# Antibody Fv against a DUF6894 domain-containing protein

The binder covers a surface of the DUF6894 domain-containing protein from Aureimonas sp. Leaf454 where strands, neighbouring loops and two helices meet, mixing hydrophobic side chains with small polar ones. All structures and binding outcomes here are computed predictions, not measurements.

Target sequence: MRYFFHVRQHSALLKDDDGIELDGIDIVLQEATAGARDIMAERLKQGCPLDVNTTFEVHDEAGSVVLSLSFASVLLMSIKPIEPQIHAPQGRGKAATASSRRP

Starting Fv: VH: QVQLVQSGAEVKKPGASVKVSCETSGYTFTSYYISWVRQAPGHGLEWMGWIDPDSGTTNYAQKLQGRVTMTTDTSTSTAYMELRSLRSDDTAVYYCARYLLPILGMDYWGQGTLVTVSS VL: DIQMTQSPSSVSASVGDRVTITCRASQGIQGYVAWFQHKPGKAPKLLIYAANRLQSGVPSRFSGSGSGTDFTLTISSLQPEDFATYYCQQDIISPATFGQGTRLEIK

Here is the predicted structure of the unmutated complex.
Amino acid sequence: MRYFFHVRQHSALLKDDDGIELDGIDIVLQEATAGARDIMAERLKQGCPLDVNTTFEVHDEAGSVVLSLSFASVLLMSIKPIEPQIHAPQGRGKAATASSRRP
Amino acid sequence: QVQLVQSGAEVKKPGASVKVSCETSGYTFTSYYISWVRQAPGHGLEWMGWIDPDSGTTNYAQKLQGRVTMTTDTSTSTAYMELRSLRSDDTAVYYCARYLLPILGMDYWGQGTLVTVSS
Amino acid sequence: DIQMTQSPSSVSASVGDRVTITCRASQGIQGYVAWFQHKPGKAPKLLIYAANRLQSGVPSRFSGSGSGTDFTLTISSLQPEDFATYYCQQDIISPATFGQGTRLEIK
Repeated sequence: MRYFFHVRQHSALLKDDDGIELDGIDIVLQEATAGARDIMAERLKQGCPLDVNTTFEVHDEAGSVVLSLSFASVLLMSIKPIEPQIHAPQGRGKAATASSRRP
Repeated sequence: QVQLVQSGAEVKKPGASVKVSCETSGYTFTSYYISWVRQAPGHGLEWMGWIDPDSGTTNYAQKLQGRVTMTTDTSTSTAYMELRSLRSDDTAVYYCARYLLPILGMDYWGQGTLVTVSS
Repeated sequence: DIQMTQSPSSVSASVGDRVTITCRASQGIQGYVAWFQHKPGKAPKLLIYAANRLQSGVPSRFSGSGSGTDFTLTISSLQPEDFATYYCQQDIISPATFGQGTRLEIK
């Protein structure tokens, strides 16, 4: 089936007009994850800030959203929890980053 | 404090529509999605869809596509869920929940709204 | 749709017991699993997100583990307030889906 990997940055949607043939939603999740990692790795190499609110909004041929993967989610999965010294009572928002970098 | 306060219980006949409101406070309304979840008597939780108040983007469960509409009013920090062409199996408690992103979960929930559909 | 299958459907336990509930996804979903506690007449309560991260304000006796397709929720020492129905959920692949629930009852 053909899937379209649109990129959402806040209200802007950068459309993938071509799409890609993939054999199942588990492969779609793997490809979205790898793509997010590649983009963030390149940003880090260039010394650029990560925009963790960027999201892959993957659509099927009917235009339905089948998967929405934020770069924040991918990053959070790649970061070991920081050893707690005190609890951080911070709220989370769409603009908030999930970056818990090692000091 | 983060709060989500839903409209009161409703009794409807088959074929009618219902619109449940979810008034939020204690956080920036446009920074989080609103997700809707329902539970029919004797059944588990069922996800209905979400709306992004910032962009108006929606994502509906396929089984409800064509019958459900989710909207927001940012001036009142209120989300709405309308379900049309009601059936007896739409009898359920309907919840709204604040939803950041898939991995970050539905962390604050409304109190629930009982909708009874009976002939 | 991704099916989330919980086991067991119900469990009877005593205060102080260790309880483990499992959840299996029909396809790989990495760590995109949340666990909820639901008591009659109340809204569901988020316990665990991202498979193993404890939500703020949730007691440390709750823990989650797993990746891929197999996930667990553990209560290390059951308390009287823990008798409820527990649901796992995946929300990465649309539509988001819940497990059928596990009822935890007092023995």

Numbering is sequential along each chain, not by an antibody scheme. Binder residues carry VH or VL, and unprefixed residues belong to the target.

## The heavy-chain loops and the target's serines

Candidate 1 is VH N59L + VH I103D + VL Q30Y. Initially, VH N59 grazes V65, VH I103 rests against S73, L76 and M77, and VL Q30 touches L29 and hydrogen-bonds to T33. The modelled interaction gets stronger, making this the running best.

In a shifted pose, VH D103 hydrogen-bonds to S70, S73 and the S70 backbone. VH L59 meets V65, and VL Y30 covers L29 and T33. A carboxylate plausibly suits the serine hydroxyls, though any of the substitutions could contribute.

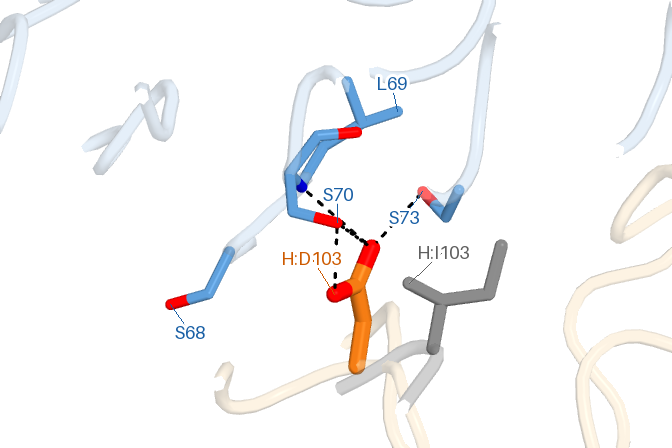
VH I103D beside S68, L69, S70 and S73, with the old binder laid onto the new pose, the old side chain gray, the new orange and target residues blue. The close-ups each come from a single predicted structure, whose polar contacts are dashed; the text counts only contacts that most of the models share.

Candidate 2, VH L59I + VH L101F, replaces one leucine touching V65 and another touching N53 and S70. The predicted interaction strengthens, and both substitutions carry forward. VH I59 keeps V65, while VH F101 adds T55, perhaps because a ring spans more surface. Hydrogen bonds also appear from VH D54 to the S11 backbone and from VH T57 to R8.

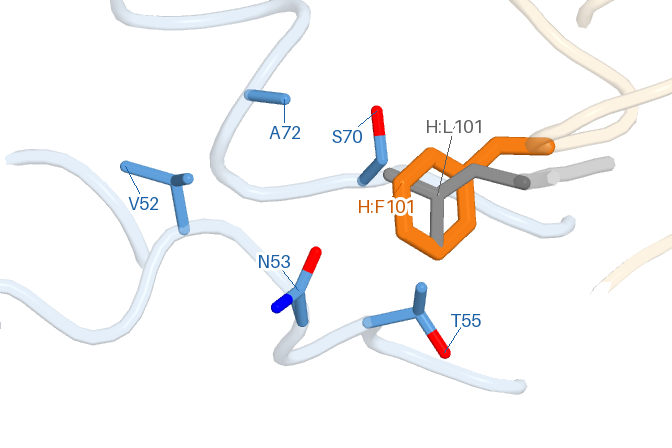
VH L101F beside N53, T55 and S70.

Candidate 3, VH D103N + VL I92L, changes the serine-bonding aspartate and an isoleucine lying against L29, L67 and L69. The modelled interaction is much weaker. VH N103 still bonds to both serines, and VL L92 keeps all three leucines, but VL Y32 loses its S73 hydrogen bond and VH F101 leaves T55. The missing charge or the altered branching may matter.

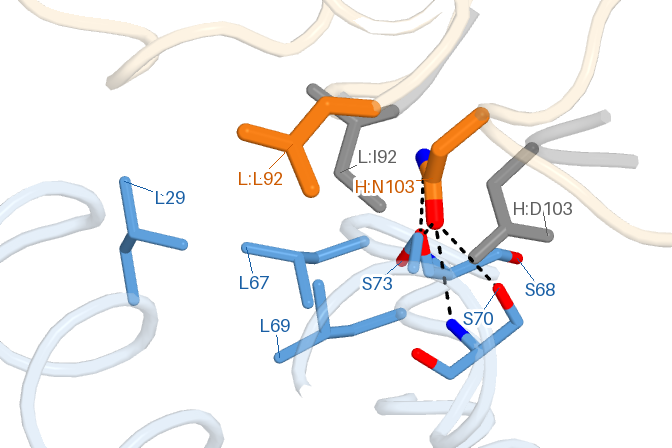
VH D103N + VL I92L among L29, L67, L69, S70 and S73.

## The helix end and the CDR-H3 footprint

In candidate 4, VH D103Y + VL R53F, the same aspartate changes alongside an arginine that touches L76 and hydrogen-bonds to the L76 and I79 backbones. The predicted interaction weakens sharply. The pose moves, leaving VH Y103 against A72 and VL F53 against L76, I79 and P81. This packing probably cannot repay the hydrogen bonds lost at both positions.

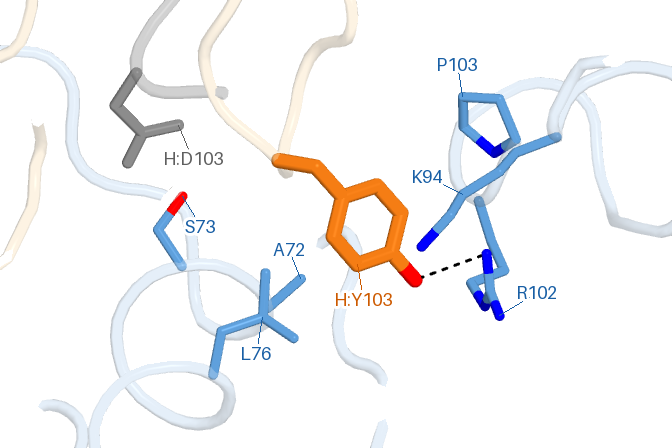
VH D103Y near A72, S73 and L76, with the old binder laid onto the new pose.

Candidate 5, VH F101G + VL R53Y, replaces the ring over N53, T55 and S70, along with the backbone-bonding arginine. The result is a weaker modelled interaction. VL Y53 preserves both backbone bonds, but VH G101 hardly reaches the target, the pose shifts, and VH D103 loses its S70 bonds. Removal of the ring seems the likelier cause.

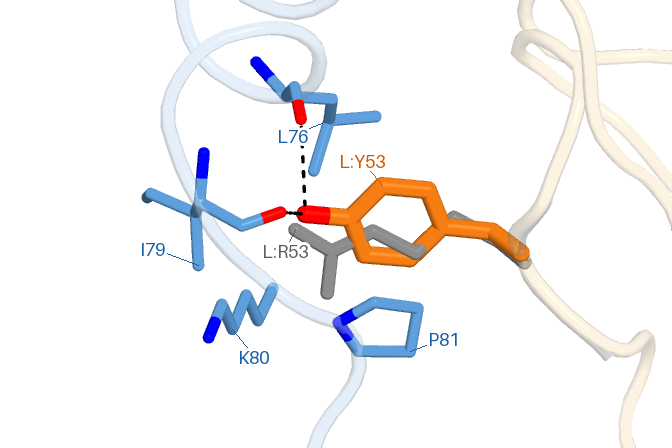
VL R53Y near L76, I79 and P81, with the old binder laid onto the new pose.

Candidate 6 is VH D103W + VL I92W + VL I93E. The outgoing residues contact the serine pair, the leucine patch and I25, respectively. The computed interaction becomes far weaker. No reliable pose emerges, so contacts cannot explain the result, although crowding and a charge beside I25 are plausible problems.

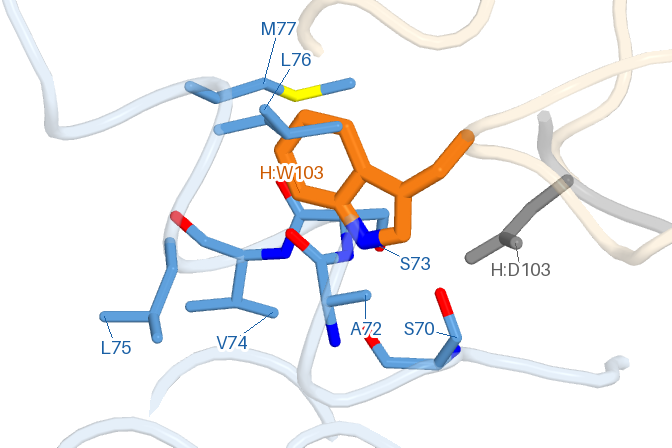
VH D103W laid onto the earlier design's pose, near S70, S73, L76 and M77.

## CDR-L1 and CDR-H3 along the helices

Candidate 7, VH Y99G + VL Y30H, replaces a tyrosine without lasting target contact and another lying on L29 and T33. The modelled interaction gets stronger, and this becomes the running best. VL H30 keeps the same partners, while VH F101 gains A72. Glycine may let CDR-H3 settle differently, but the contacts do not separate the two effects.

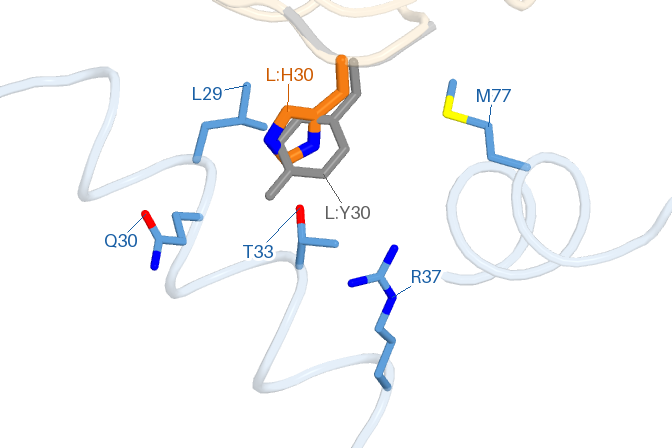
VL Y30H beside L29 and T33.

Candidate 8 combines VH F101L + VL Y32D + VL Y49S. Beforehand, VH F101 spans N53, T55, S70 and A72, VL Y32 bonds to S73 and touches M77, and framework VL Y49 grazes L76. A much weaker predicted interaction follows. VH L101 loses T55 and A72, VL D32 keeps only the hydrogen bond, and VL S49 makes no stable contact. Reduced packing is the likely cost.

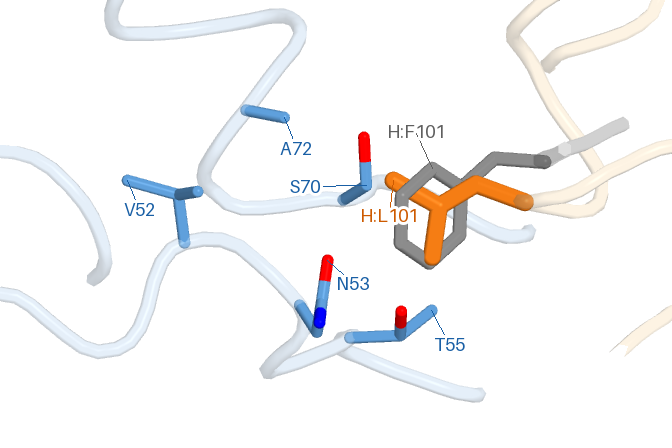
VH F101L beside N53, T55, S70 and A72.

Candidate 9, VH F101P + VH D103I, changes both the ring and the carboxylate that meet S70. The modelled interaction weakens greatly. VH P101 only brushes S68, and VH I103 leans on S73 and L76 without hydrogen bonds. The CDR-H2 bonds to S11 and R8 also vanish, suggesting that the disruption spreads beyond CDR-H3.

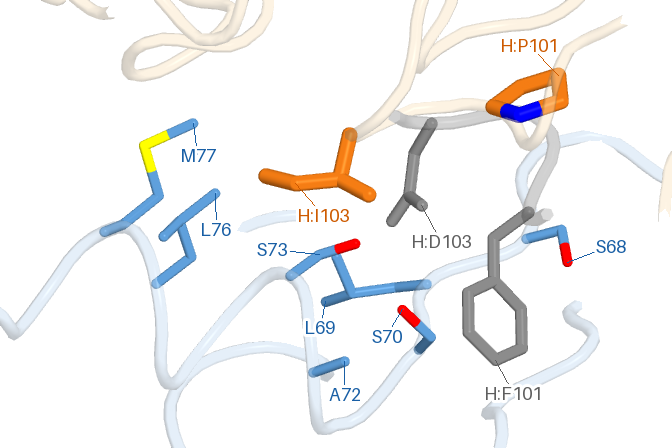
VH F101P + VH D103I near S68, S70, S73 and L76.

Candidate 10 is VH D107E + VL H30Y + VL R53Y. VH D107 has no persistent contact, VL H30 touches L29 and T33, and VL R53 bonds to the L76 and I79 backbones. The predicted interaction is essentially unchanged, so the running best stays. VH E107 remains uninvolved, VL Y30 keeps both partners, and VL Y53 holds only L76, while VL S94 loses V66. The substitutions may be mild or may offset one another.

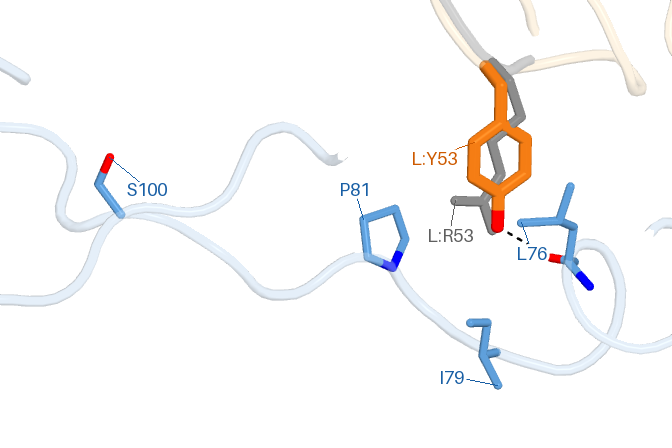
VL R53Y beside L76, I79 and P81.

## The strand edge and its neighbours

Candidate 11, VH I59N alone, returns an isoleucine resting on V65 to the starting asparagine. The modelled interaction strengthens, and the substitution is kept. VH N59 still touches V65 and VH W50 joins it, although VH F101 leaves A72. Asparagine may give the tryptophan room to approach.

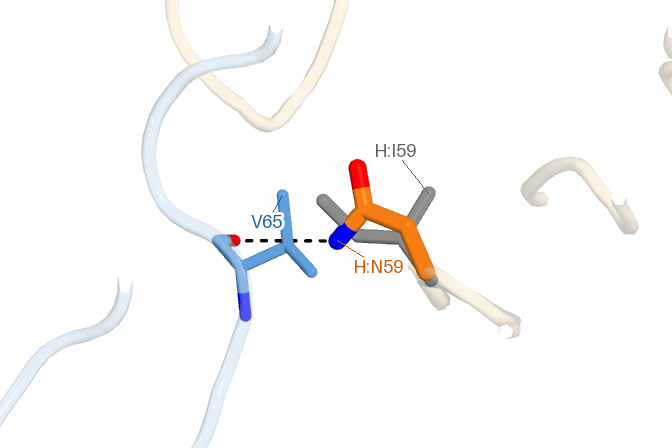
VH I59N beside V65.

Candidate 12 is VL G31N + VL Y32V + VL S94A. The glycine grazes M77, the tyrosine engages S73 and M77, and the serine pairs backbone to backbone with V66. The predicted interaction is far weaker. VL N31 meets M77 and VL A94 preserves the pairing, but VL V32 scarcely reaches S73. Loss of the tyrosine is therefore the main suspect.

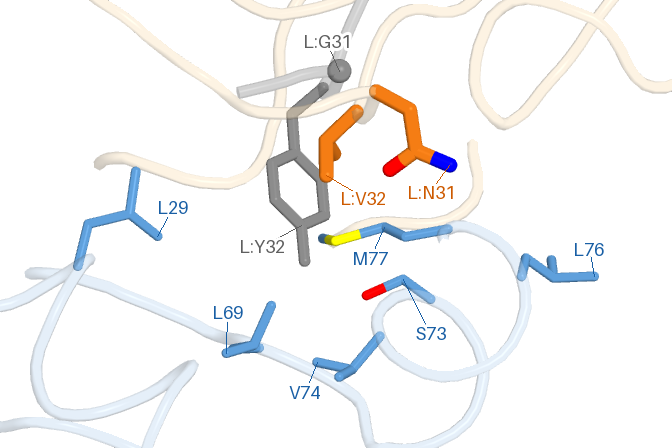
VL G31N + VL Y32V near L69, S73 and M77.

Candidate 13, VH N59M + VH L104K + VL S94T, alters the residues on V65, on S73 and L76, and on V66, respectively. The modelled interaction gets much weaker. VL T94 retains V66 and VH M59 retains V65, but VH W50 loses V65 and VH K104 only skims S73. Lysine probably suits the hydrophobic L76 surface poorly.

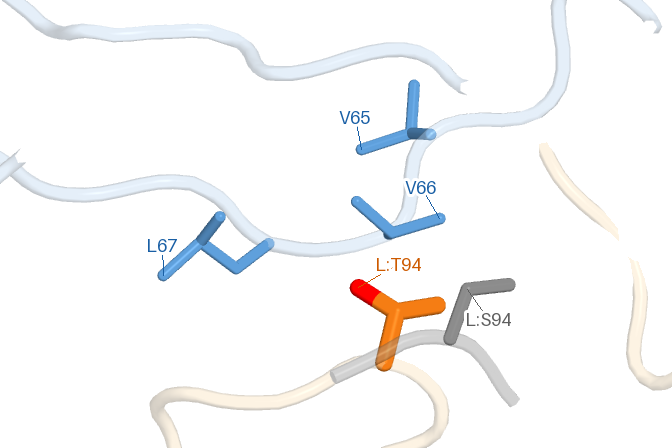
VL S94T beside V65, V66 and L67.

## The serine pair and the adjoining polar patch

Candidate 14 is VH D54T + VH D103N + VH L104M. VH D54 touches H10 and bonds to the S11 backbone, VH D103 bonds to the serines, and VH L104 covers S73 and L76. The computed interaction weakens. VH T54 merely touches S11, VH N103 lacks the S70 backbone bond, and VH M104 trades L76 for A72. Several small losses may add up.

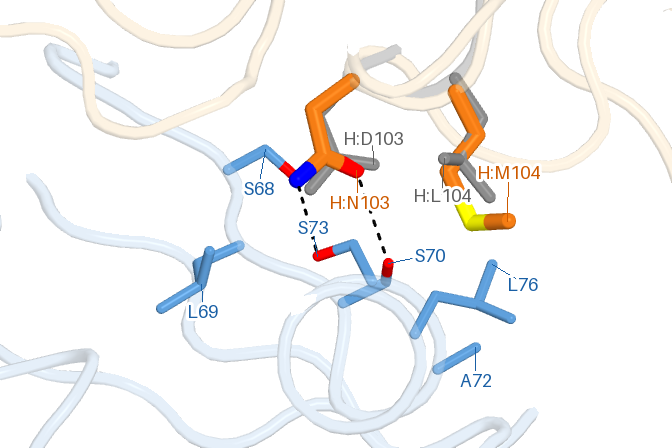
VH D103N + VH L104M near S70, A72, S73 and L76.

Candidate 15, VH D103P + VL H30Q, replaces the serine-bonding aspartate and the histidine on L29 and T33. The modelled interaction comes out weaker. In a shifted pose, VL Q30 bonds to T33, while VH P103 makes only glancing contacts. Proline's side chain cannot hydrogen-bond to the serines, which likely contributes.

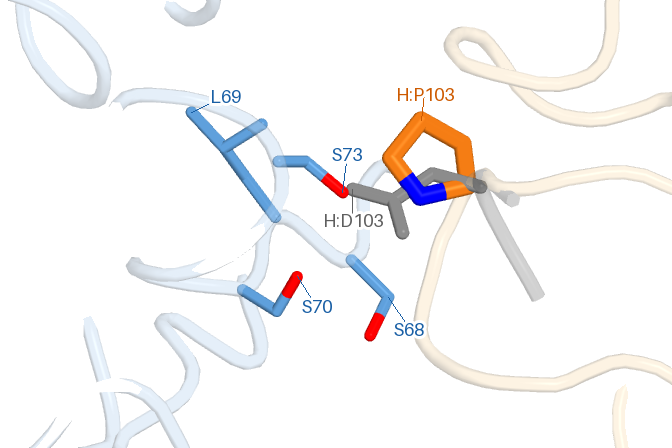
VH D103P beside S68, L69, S70 and S73.

Candidate 16, VH F101S + VL H30V + VL Y32V, changes the rings on N53, T55 and S70, on L29 and T33, and on S73 and M77. The predicted interaction weakens markedly. VH S101 bonds to T55, VL V30 touches L29 and M77, and VL V32 touches S73. VH D52 gains a salt bridge with R8 but sits near like-charged E57. The new polar contacts apparently cannot replace the aromatic packing.

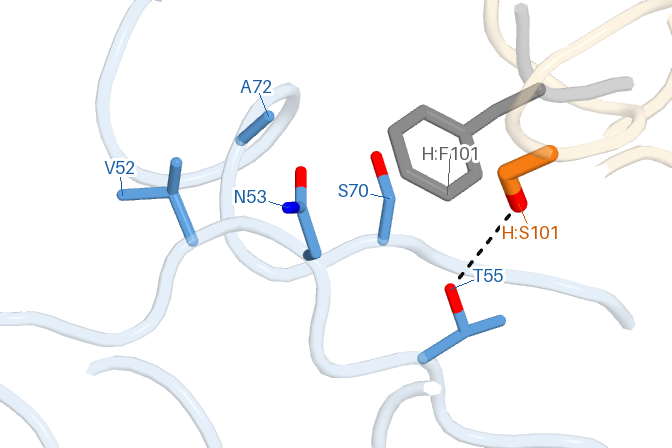
VH F101S beside N53, T55 and S70.

Candidate 17, VH N59I + VH F101H, replaces the asparagine on V65 and the phenylalanine over N53, T55 and S70. The modelled interaction gets weaker. VH H101 bonds to N53 and touches S70 but misses T55. VH I59 holds V65 while VH W50 loses it, consistent with candidate 11, so histidine need not account for the loss.

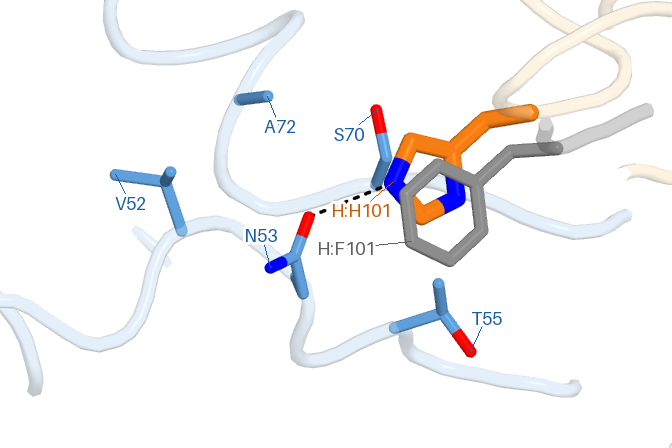
VH F101H beside N53, T55 and S70.

## The whole interface

The overall best is candidate 11, whose predicted interaction is far stronger than that of the starting Fv. Its net substitutions are VH Y99G + VH L101F + VH I103D + VL Q30H.

Final Fv: VH: QVQLVQSGAEVKKPGASVKVSCETSGYTFTSYYISWVRQAPGHGLEWMGWIDPDSGTTNYAQKLQGRVTMTTDTSTSTAYMELRSLRSDDTAVYYCARGLFPDLGMDYWGQGTLVTVSS VL: DIQMTQSPSSVSASVGDRVTITCRASQGIHGYVAWFQHKPGKAPKLLIYAANRLQSGVPSRFSGSGSGTDFTLTISSLQPEDFATYYCQQDIISPATFGQGTRLEIK

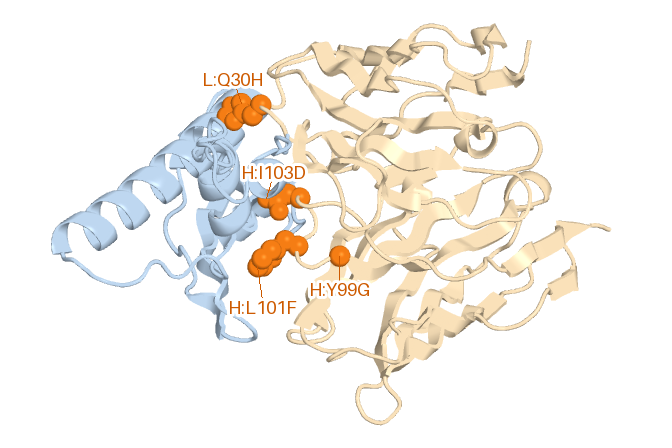
The final complex, with the target pale blue, the binder pale orange and side chains that differ from the start as orange spheres.

The predictions favor a hydrogen-bonded centre surrounded by aromatic and aliphatic packing. At the centre are aspartate at VH 103 for S70 and S73, phenylalanine at VH 101 across N53, T55 and S70, and tyrosine at VL 32 for S73 and M77. Around them, VH L104 covers L76, and VL I92 and VL I93 cover the leucine patch and I25. Beside V65, asparagine is preferred to isoleucine at VH 59, the only preference tested in isolation.

The rim appears more tolerant, with tyrosines at VL 30 and VL 53 accepted in one combination. The modelled results argue against removing the carboxylate at VH 103, shrinking the rings at VH 101 or VL 32, or placing charged side chains against the hydrophobic patches.